User: The target is a DUF3572 domain-containing protein from a Hyphomicrobiales bacterium.

Target sequence: MKVVNRLKVPRTKSGLNFQEAETVGAAGFSFLASEPEYFSRFASITGIDLSDVAETAGTREFLGGVLEYLMNDESLLLSFCQNNNFQPASVRSAQLILSGNNSEH

Starting nanobody, numbered sequentially along the chain: QVQLQESGGGLVQPGGSLRLSCAASGTTVRLPLMGWYRQAPGKERELVASILDPGYINYAESVEGRFTISRDNVKNTLYLQMNSLKPEDTAMYYCRDFVYDSWGQGTQVTVSS

Predicted structure:
């Protein structure tokens, strides 16, 4: 059940475990929320109703969507990565785990 | 590891006011989305108010105009100012961080004549 989500991640692999992917997603959300224009643009483009964010913000789908949004704006992605010491490949890996892993591995 | 501790609950007469506080610890990272929930006996837990950096705020219809959510980012503390309290506001109030899905233990608010 929960053991699958805590797969051991070798230091030399580009892959992430689920907890690490959640951490990257959470950092992405915090980054977008740090500036009014960042979050306003995110909400506008993705169609997220601000009244619904509280009900969805902790979900894998939401965090995956945050990273997908960042990956579709190269300038913003690079700013995020620089501010948080992530490599862009790690952001892509995290996004795939959070959104592409809808419990079917 | 984020820990949340609520305070400020108590017994108050209808029409009165209370201010709840929620201190966040175990992290130096600013929590971008936090909120207050409440659960009355025999009812489902419900969202009361939420605040998203850089200041987007949402309220349940039942408390809008009477409750005000705010926070102090320096102290990493979330607040809920509750005015014009009604017996229907009687509940256990919980602080939540939405990103790490952390919850406090709750603080009781009882509004009774």
């Amino acid at each position: 059940m929960k053991v699958v989500n805590r797969l051991k991640v070798p230091r030399t692999k580009s892959g992430l475990n689920f907890q690490e992917a959640e951490t990257v997603g959470a950092a992405g959300f915090s980054f977008l929320a740090s500036e009014p224009e960042y979050f306003s643009r995110f909400a506008s483009i993705t169609g997220i109703d601000l009244s619904d964010v509280a009900e969805t913000a902790g979900t894998r789908e939401f965090l995956g969507g945050v990273l997908e949004y960042l990956m579709n704006d190269e300038s913003l992605l690079l700013s995020f990565c620089q501010n948080n010491n992530f490599q862009p490949a790690s952001v892509r890996s995290a996004q795939l785990i959070l959104s592409g892993n809808n419990s079917e591995h | 590891q984020v820990q949340l501790q609520e305070s400020g609950g108590g017994l108050v007469q209808p029409g009165g006011s209370l201010r709840l506080s929620c201190a966040a610890s175990g992290t130096t990272v600013r929590l971008p989305l936090m909120g207050w929930y409440r659960q009355a006996p025999g009812k489902e837990r419900e969202l009361v108010a939420s605040i998203l950096d850089p200041g987007y705020i949402n309220y349940a219809e039942s408390v809008e105009g009477r409750f005000t959510i705010s926070r102090d980012n320096v102290k990493n503390t979330l607040y809920l100012q509750m005015n014009s309290l009604k017996p229907e506001d009687t509940a256990m109030y919980y602080c939540r961080d939405f990103v790490y899905d952390s919850w406090g233990q709750g603080t009781q608010v009882t509004v009774s004549s």

Reply: Every structure and effect on binding described here comes from computation, not experiment.

User: Does Leu52His disrupt the binder's association with the target?

Reply: Yes, association is predicted to suffer. Leu52, in CDR2, rests against target Phe29 and Phe39, whereas the histidine variant has no reliable placement. A polar ring probably suits this aromatic patch poorly.

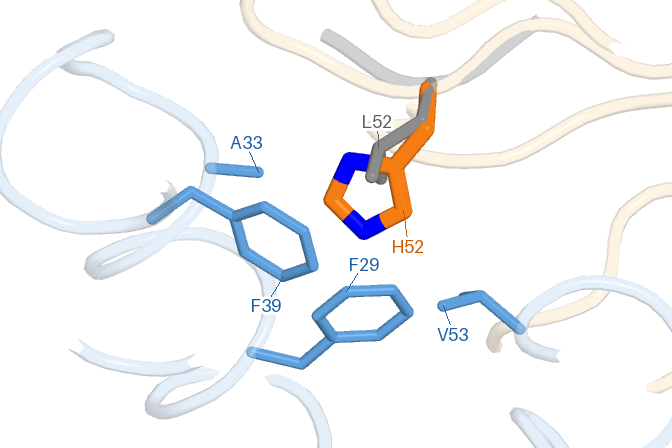
Leu52His overlaid on the parent's pose, with the old side chain gray, the new one orange, and target Phe29, Ala33, Phe39 and Val53 blue. The close-ups each come from a single predicted structure, whose polar contacts are dashed; the description keeps to bonds found in a majority of the models.

User: What does Phe98Tyr do to affinity?

Reply: It raises predicted affinity and enters the parent sequence. This CDR3 residue keeps its contact with target Ala54 and gains a backbone-to-backbone hydrogen bond with Gly58, while binder Tyr56 loses touch with target Phe39. The bond does not use the added hydroxyl, so any role for that group may be indirect.

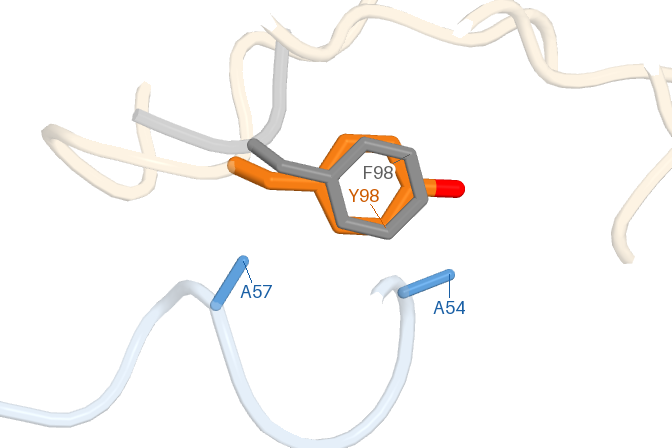
Phe98Tyr beside target Ala54 and Ala57.

User: Does Arg30Asn/Leu33Phe bind better or worse than the parent sequence?

Reply: Much worse, by prediction. In CDR1, Arg30's backbone hydrogen-bonds to target Ser30, and Leu33 lies against target Phe29 and Val53. The variant cannot be placed with confidence. Phenylalanine may crowd the leucine's site, but either change could be responsible.

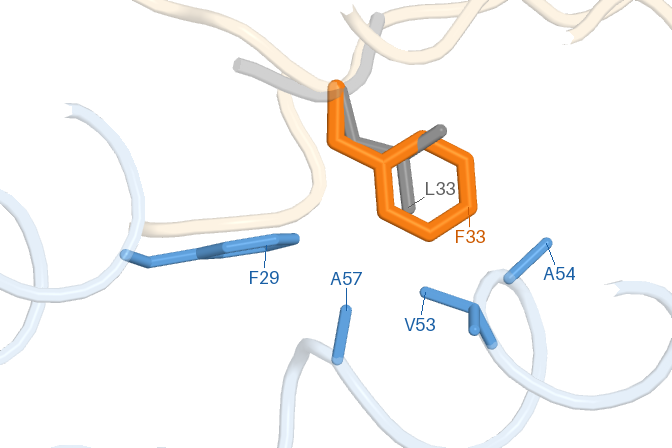
Leu33Phe overlaid on the parent's pose, with target Phe29, Val53, Ala54 and Ala57.

User: Does Leu52Ile/Asp53Asn/Tyr100Phe disrupt association?

Reply: No, predicted association is strongly promoted, and all three changes carry forward. Ile52 keeps target Phe39 and trades Phe29 for Ala33. Asn53 hydrogen-bonds to the backbone of Ala33, a residue the aspartate only leaned on. In CDR3, Phe100 keeps target Ala26 and adds Glu22, while binder Pro54 leaves target Pro36. An amide can donate a hydrogen bond where a carboxylate cannot, which may help, though no change is tested alone.

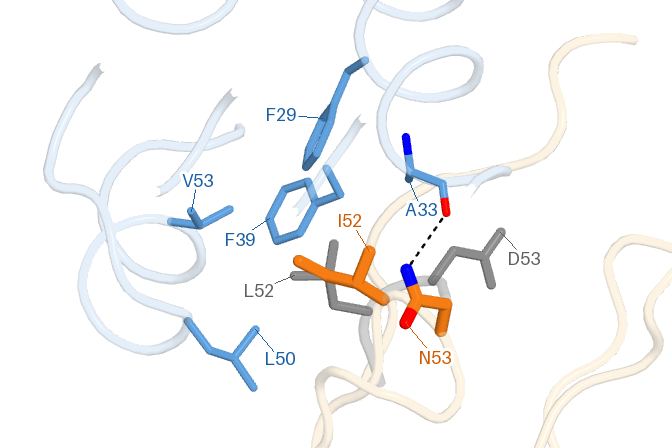
Leu52Ile and Asp53Asn with target Phe29, Ala33, Phe39, Leu50 and Val53.

User: Tell me what Ile52Asn/Tyr56Lys/Tyr98Phe does to affinity.

Reply: It lowers predicted affinity sharply, leaving no dependable pose. In the parent, Ile52 and Tyr56 both touch target Phe39, and Tyr98 meets Ala54 and Gly58. Surrounding Phe39 with an amide and a charge is a plausible cause, though the three effects cannot be separated.

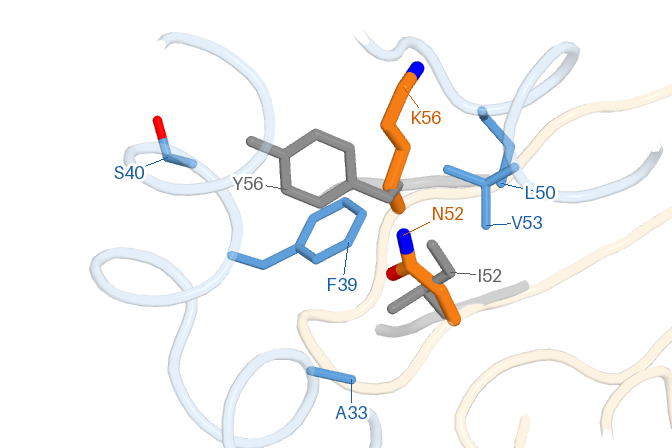
Ile52Asn and Tyr56Lys overlaid on the parent's pose, with target Ala33, Phe39, Ser40 and Leu50.

User: Is binding better or worse with Asn58Leu/Val99Thr?

Reply: Far worse in the model, and the binder shifts. Position 58, previously without a steady contact, now meets target Phe29 and Ser30. Position 99 in CDR3 abandons target Ala26, Phe29 and Leu63 for Leu50. Binder Val29 also loses target Ala26, and Phe100 loses Glu22. A new greasy side chain and a more polar position 99 may together favor a poorer arrangement.

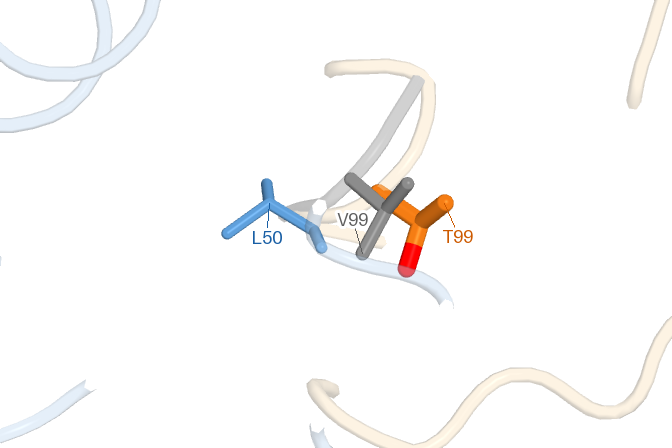
Val99Thr near target Leu50, with the parent overlaid on the new pose.

User: Does Phe100Leu disrupt association?

Reply: Yes, severely, according to the prediction. Phe100 lies against target Glu22 and Ala26, and with leucine the binding pose becomes uncertain. Hydrophobicity alone seems insufficient here, and the ring's broad, flat face may be what counts.

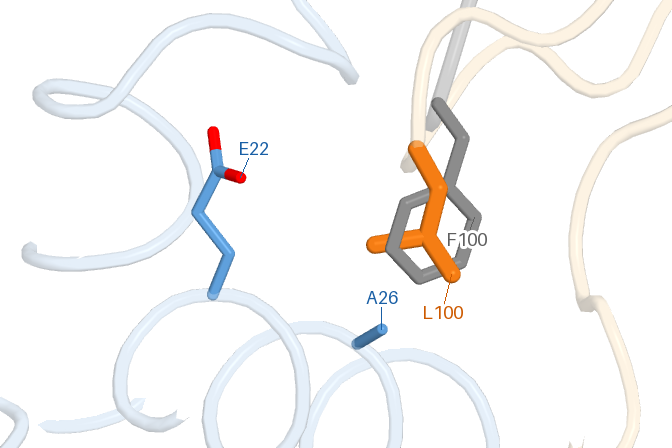
Phe100Leu with target Glu22 and Ala26.

User: How does Tyr56Phe/Phe100Leu affect affinity?

Reply: Predicted affinity falls steeply. Phe56 touches target Phe39 just as tyrosine does, but Leu100 holds neither Glu22 nor Ala26, nor anything else steadily. Phe100Leu alone is already very damaging, so this says little about Tyr56's hydroxyl.

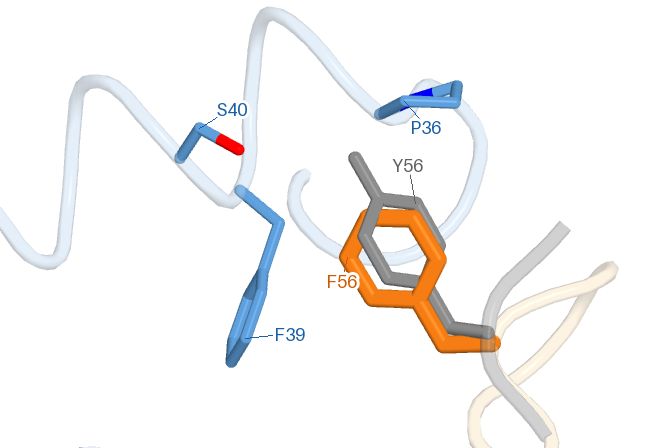
Tyr56Phe with target Pro36, Phe39 and Ser40, the parent overlaid on the new pose.

User: With Ile52Asp/Tyr56Arg/Ile57Ala, does the nanobody hold the target better or worse than the parent does?

Reply: Much worse, as computed, with no trustworthy pose. Ile57 has no steady target contact to lose, but Ile52 covers target Ala33 and Phe39, and Tyr56 shares Phe39. Charges are probably costly on this nonpolar surface, although Ile57 could also matter for the loop's shape.

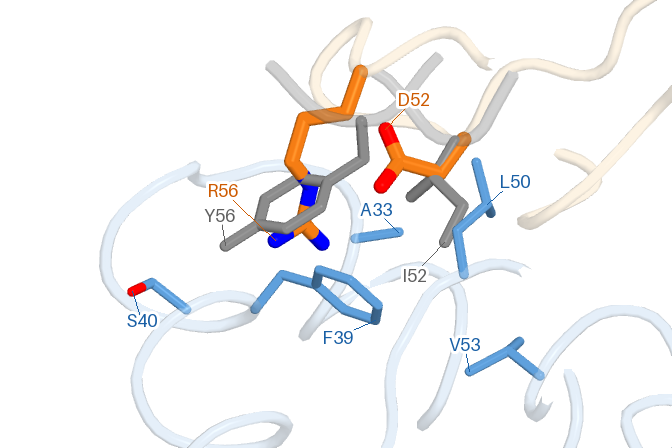
Tyr56Arg and Ile52Asp overlaid on the parent's pose, with target Ala33, Phe39, Ser40 and Leu50.

User: Does Tyr98Lys disrupt association?

Reply: Yes, modelled association weakens. Lysine hydrogen-bonds to the backbone of target Glu55 and Ala57, but gives up the Ala54 contact and the Gly58 bond. Binder Ile52 gains target Phe29 and Val53, while Leu33 loses Ala54 and Val99 loses Leu63. The new bonds apparently fail to repay the loss of the ring's packing.

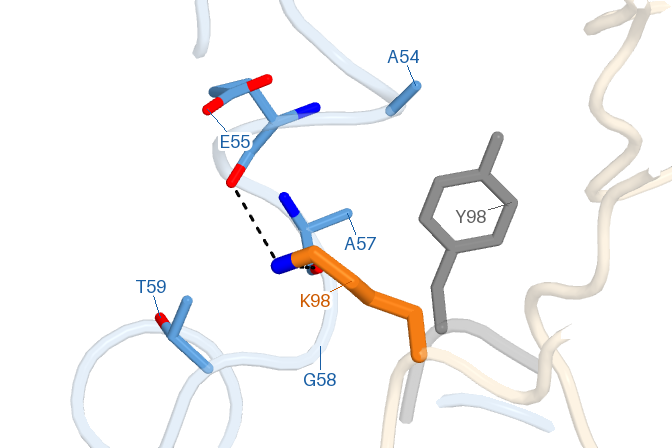
Tyr98Lys with target Ala54, Glu55, Ala57 and Gly58.

User: What does Phe100Asn do to affinity?

Reply: It greatly lowers predicted affinity. The ring against target Glu22 and Ala26 is gone, and no convincing pose emerges. Like leucine, a small amide probably cannot cover the same stretch of surface.

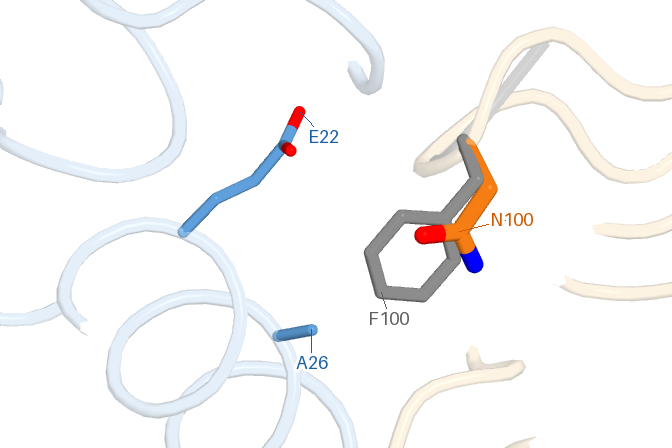
Phe100Asn overlaid on the parent's pose, with target Glu22 and Ala26.

User: Is Pro32Val/Tyr98Ile/Val99Asn better or worse than the parent sequence?

Reply: Its predicted binding is far worse. Val32 in CDR1 adds target Ala33 to proline's Phe29 and Ser30. Ile98 keeps Ala54 but loses the Gly58 bond. Asn99 stays on Ala26 and Phe29 and bonds to Ala26's backbone, but loses Leu63.

Elsewhere, binder Asn58 gains a bond to target Leu50's backbone and touches Ser51, while Val29, Arg30 and Leu33 lose their links to target Ala26, Ser30 and Ala54, respectively. New polar contacts seem a poor trade for this loosening of CDR1 and CDR3, though no single change can be blamed.

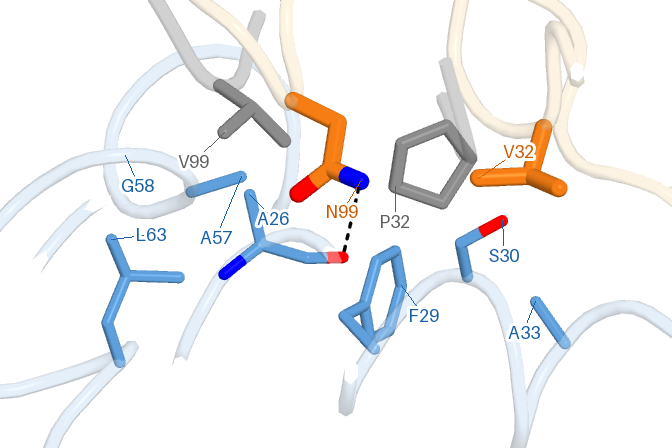
Val99Asn and Pro32Val with target Ala26, Phe29, Ser30, Ala33 and Leu63.

User: Does Phe100Lys disrupt association?

Reply: Yes, the predicted disruption is large. Lysine could in principle pair with target Glu22, but the variant has no credible pose. A flexible, charged chain appears to be no substitute for the ring against Glu22 and Ala26.

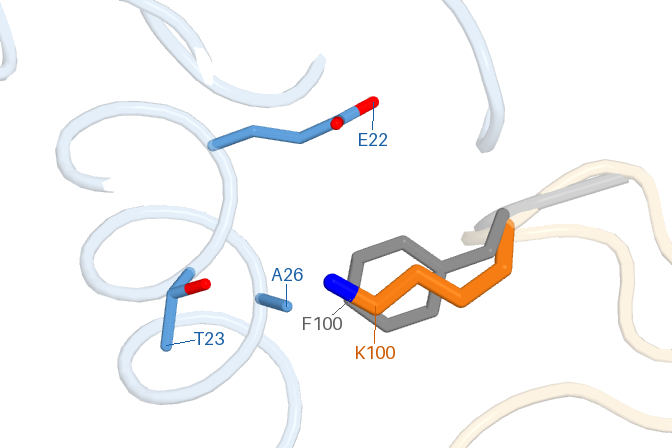
Phe100Lys overlaid on the parent's pose, with target Glu22, Thr23 and Ala26.

User: Tell me what Ile52Leu/Tyr98Phe does to affinity.

Reply: It leaves predicted affinity about unchanged, so the parent stays. Leu52 keeps target Phe39 and swaps Ala33 for Phe29. Phe98 retains both Ala54 and the Gly58 bond, which therefore needs no hydroxyl. Binder Asn53 touches target Ala33 without its hydrogen bond, Pro54 regains target Pro36, and Phe100 adds target Thr23. Both changes look tolerable here, though their effects might offset each other.

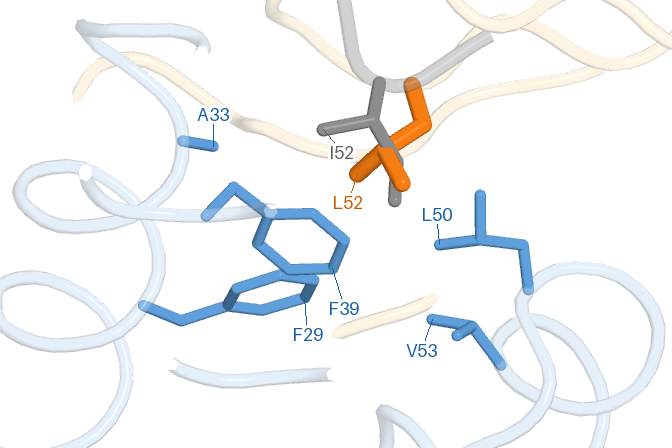
Ile52Leu with target Phe29, Ala33, Phe39, Leu50 and Val53.

User: Tell me whether the Gly55Asp/Asn58Asp variant binds the target better or worse than the parent sequence.

Reply: Better, by prediction, and both changes join the parent sequence. Neither CDR2 position has a steady contact beforehand. Now Asp55 rests on target Pro36, and Asp58 just grazes Leu50. Giving position 55 a side chain may extend the interface, but these modest contacts do not show which change matters or whether charge helps.

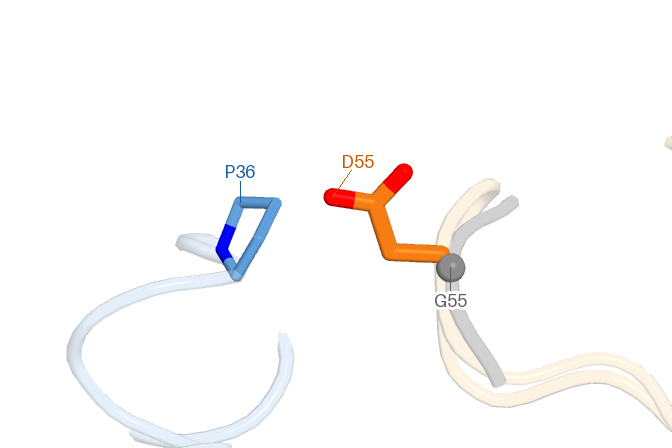
Gly55Asp beside target Pro36.

User: Does Arg30Tyr/Val99Thr disrupt association?

Reply: Yes, predicted association is much weaker. Tyr30 keeps the backbone bond to target Ser30 and adds packing on Ser30, Ala33 and Ser34, while binder Ile52 gains target Val53. But Thr99 loses Leu63 and only brushes Ala26, Phe29, Ala57 and Gly58. Replacing a valine methyl with a hydroxyl probably loosens this nonpolar fit. That agrees with the other polar changes at 99, though none is tested alone.

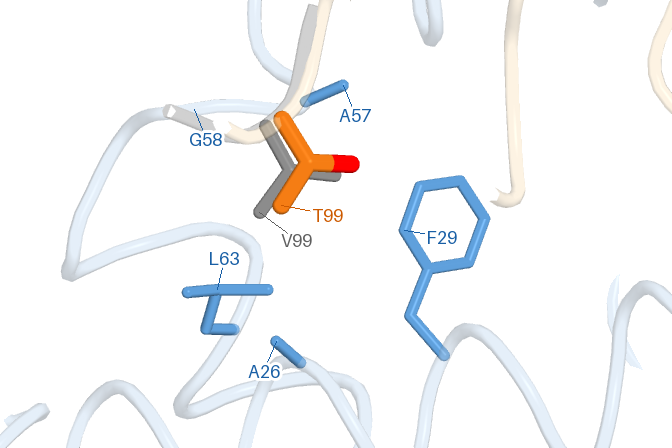
Val99Thr with target Ala26, Phe29, Ala57, Gly58 and Leu63.

User: Which design comes out best overall?

Reply: The one carrying Leu52Ile/Asp53Asn/Gly55Asp/Asn58Asp/Phe98Tyr/Tyr100Phe, which has a confidently modelled interface and is predicted to bind far better than the start.

Its sequence is: QVQLQESGGGLVQPGGSLRLSCAASGTTVRLPLMGWYRQAPGKERELVASIINPDYIDYAESVEGRFTISRDNVKNTLYLQMNSLKPEDTAMYYCRDYVFDSWGQGTQVTVSS

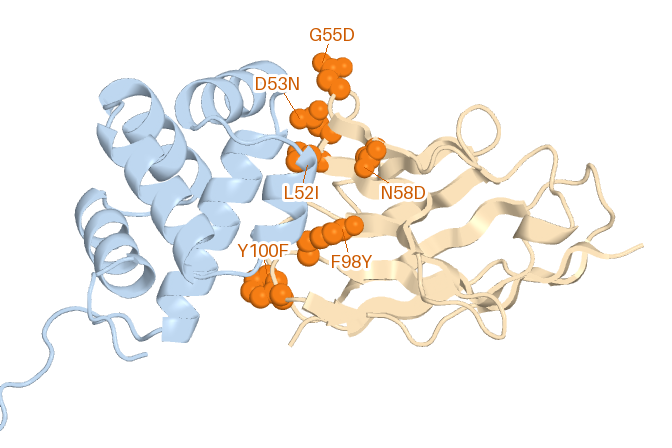
The whole final complex, with the target pale blue, the binder pale orange and side chains that differ from the start as orange spheres.

User: What does this target want from a binder?

Reply: The predictions favor close nonpolar packing on its helices, supported by a few hydrogen bonds involving the backbone. In CDR3, they favor an aromatic ring at 98 against target Ala54, with a backbone bond to Gly58, valine at 99 against Ala26, Phe29 and Leu63, and phenylalanine at 100 against Ala26.

In CDR2, they favor isoleucine or leucine at 52 and tyrosine at 56 around target Phe39. Asn53, bonded to Ala33's backbone, and the aspartates at 55 and 58 belong to favorable combinations. CDR1 keeps its starting residues, with Val29, Pro32 and Leu33 covering target Ala26, Phe29 and Val53, and Arg30's backbone bonded to Ser30.

The predictions argue most clearly against leucine, asparagine or lysine at 100, lysine at 98 and histidine at 52. Combined changes also warn against other polar residues at 52 or 99 and charge at 56. Extra hydrogen bonds do not appear to compensate when the central packing is lost.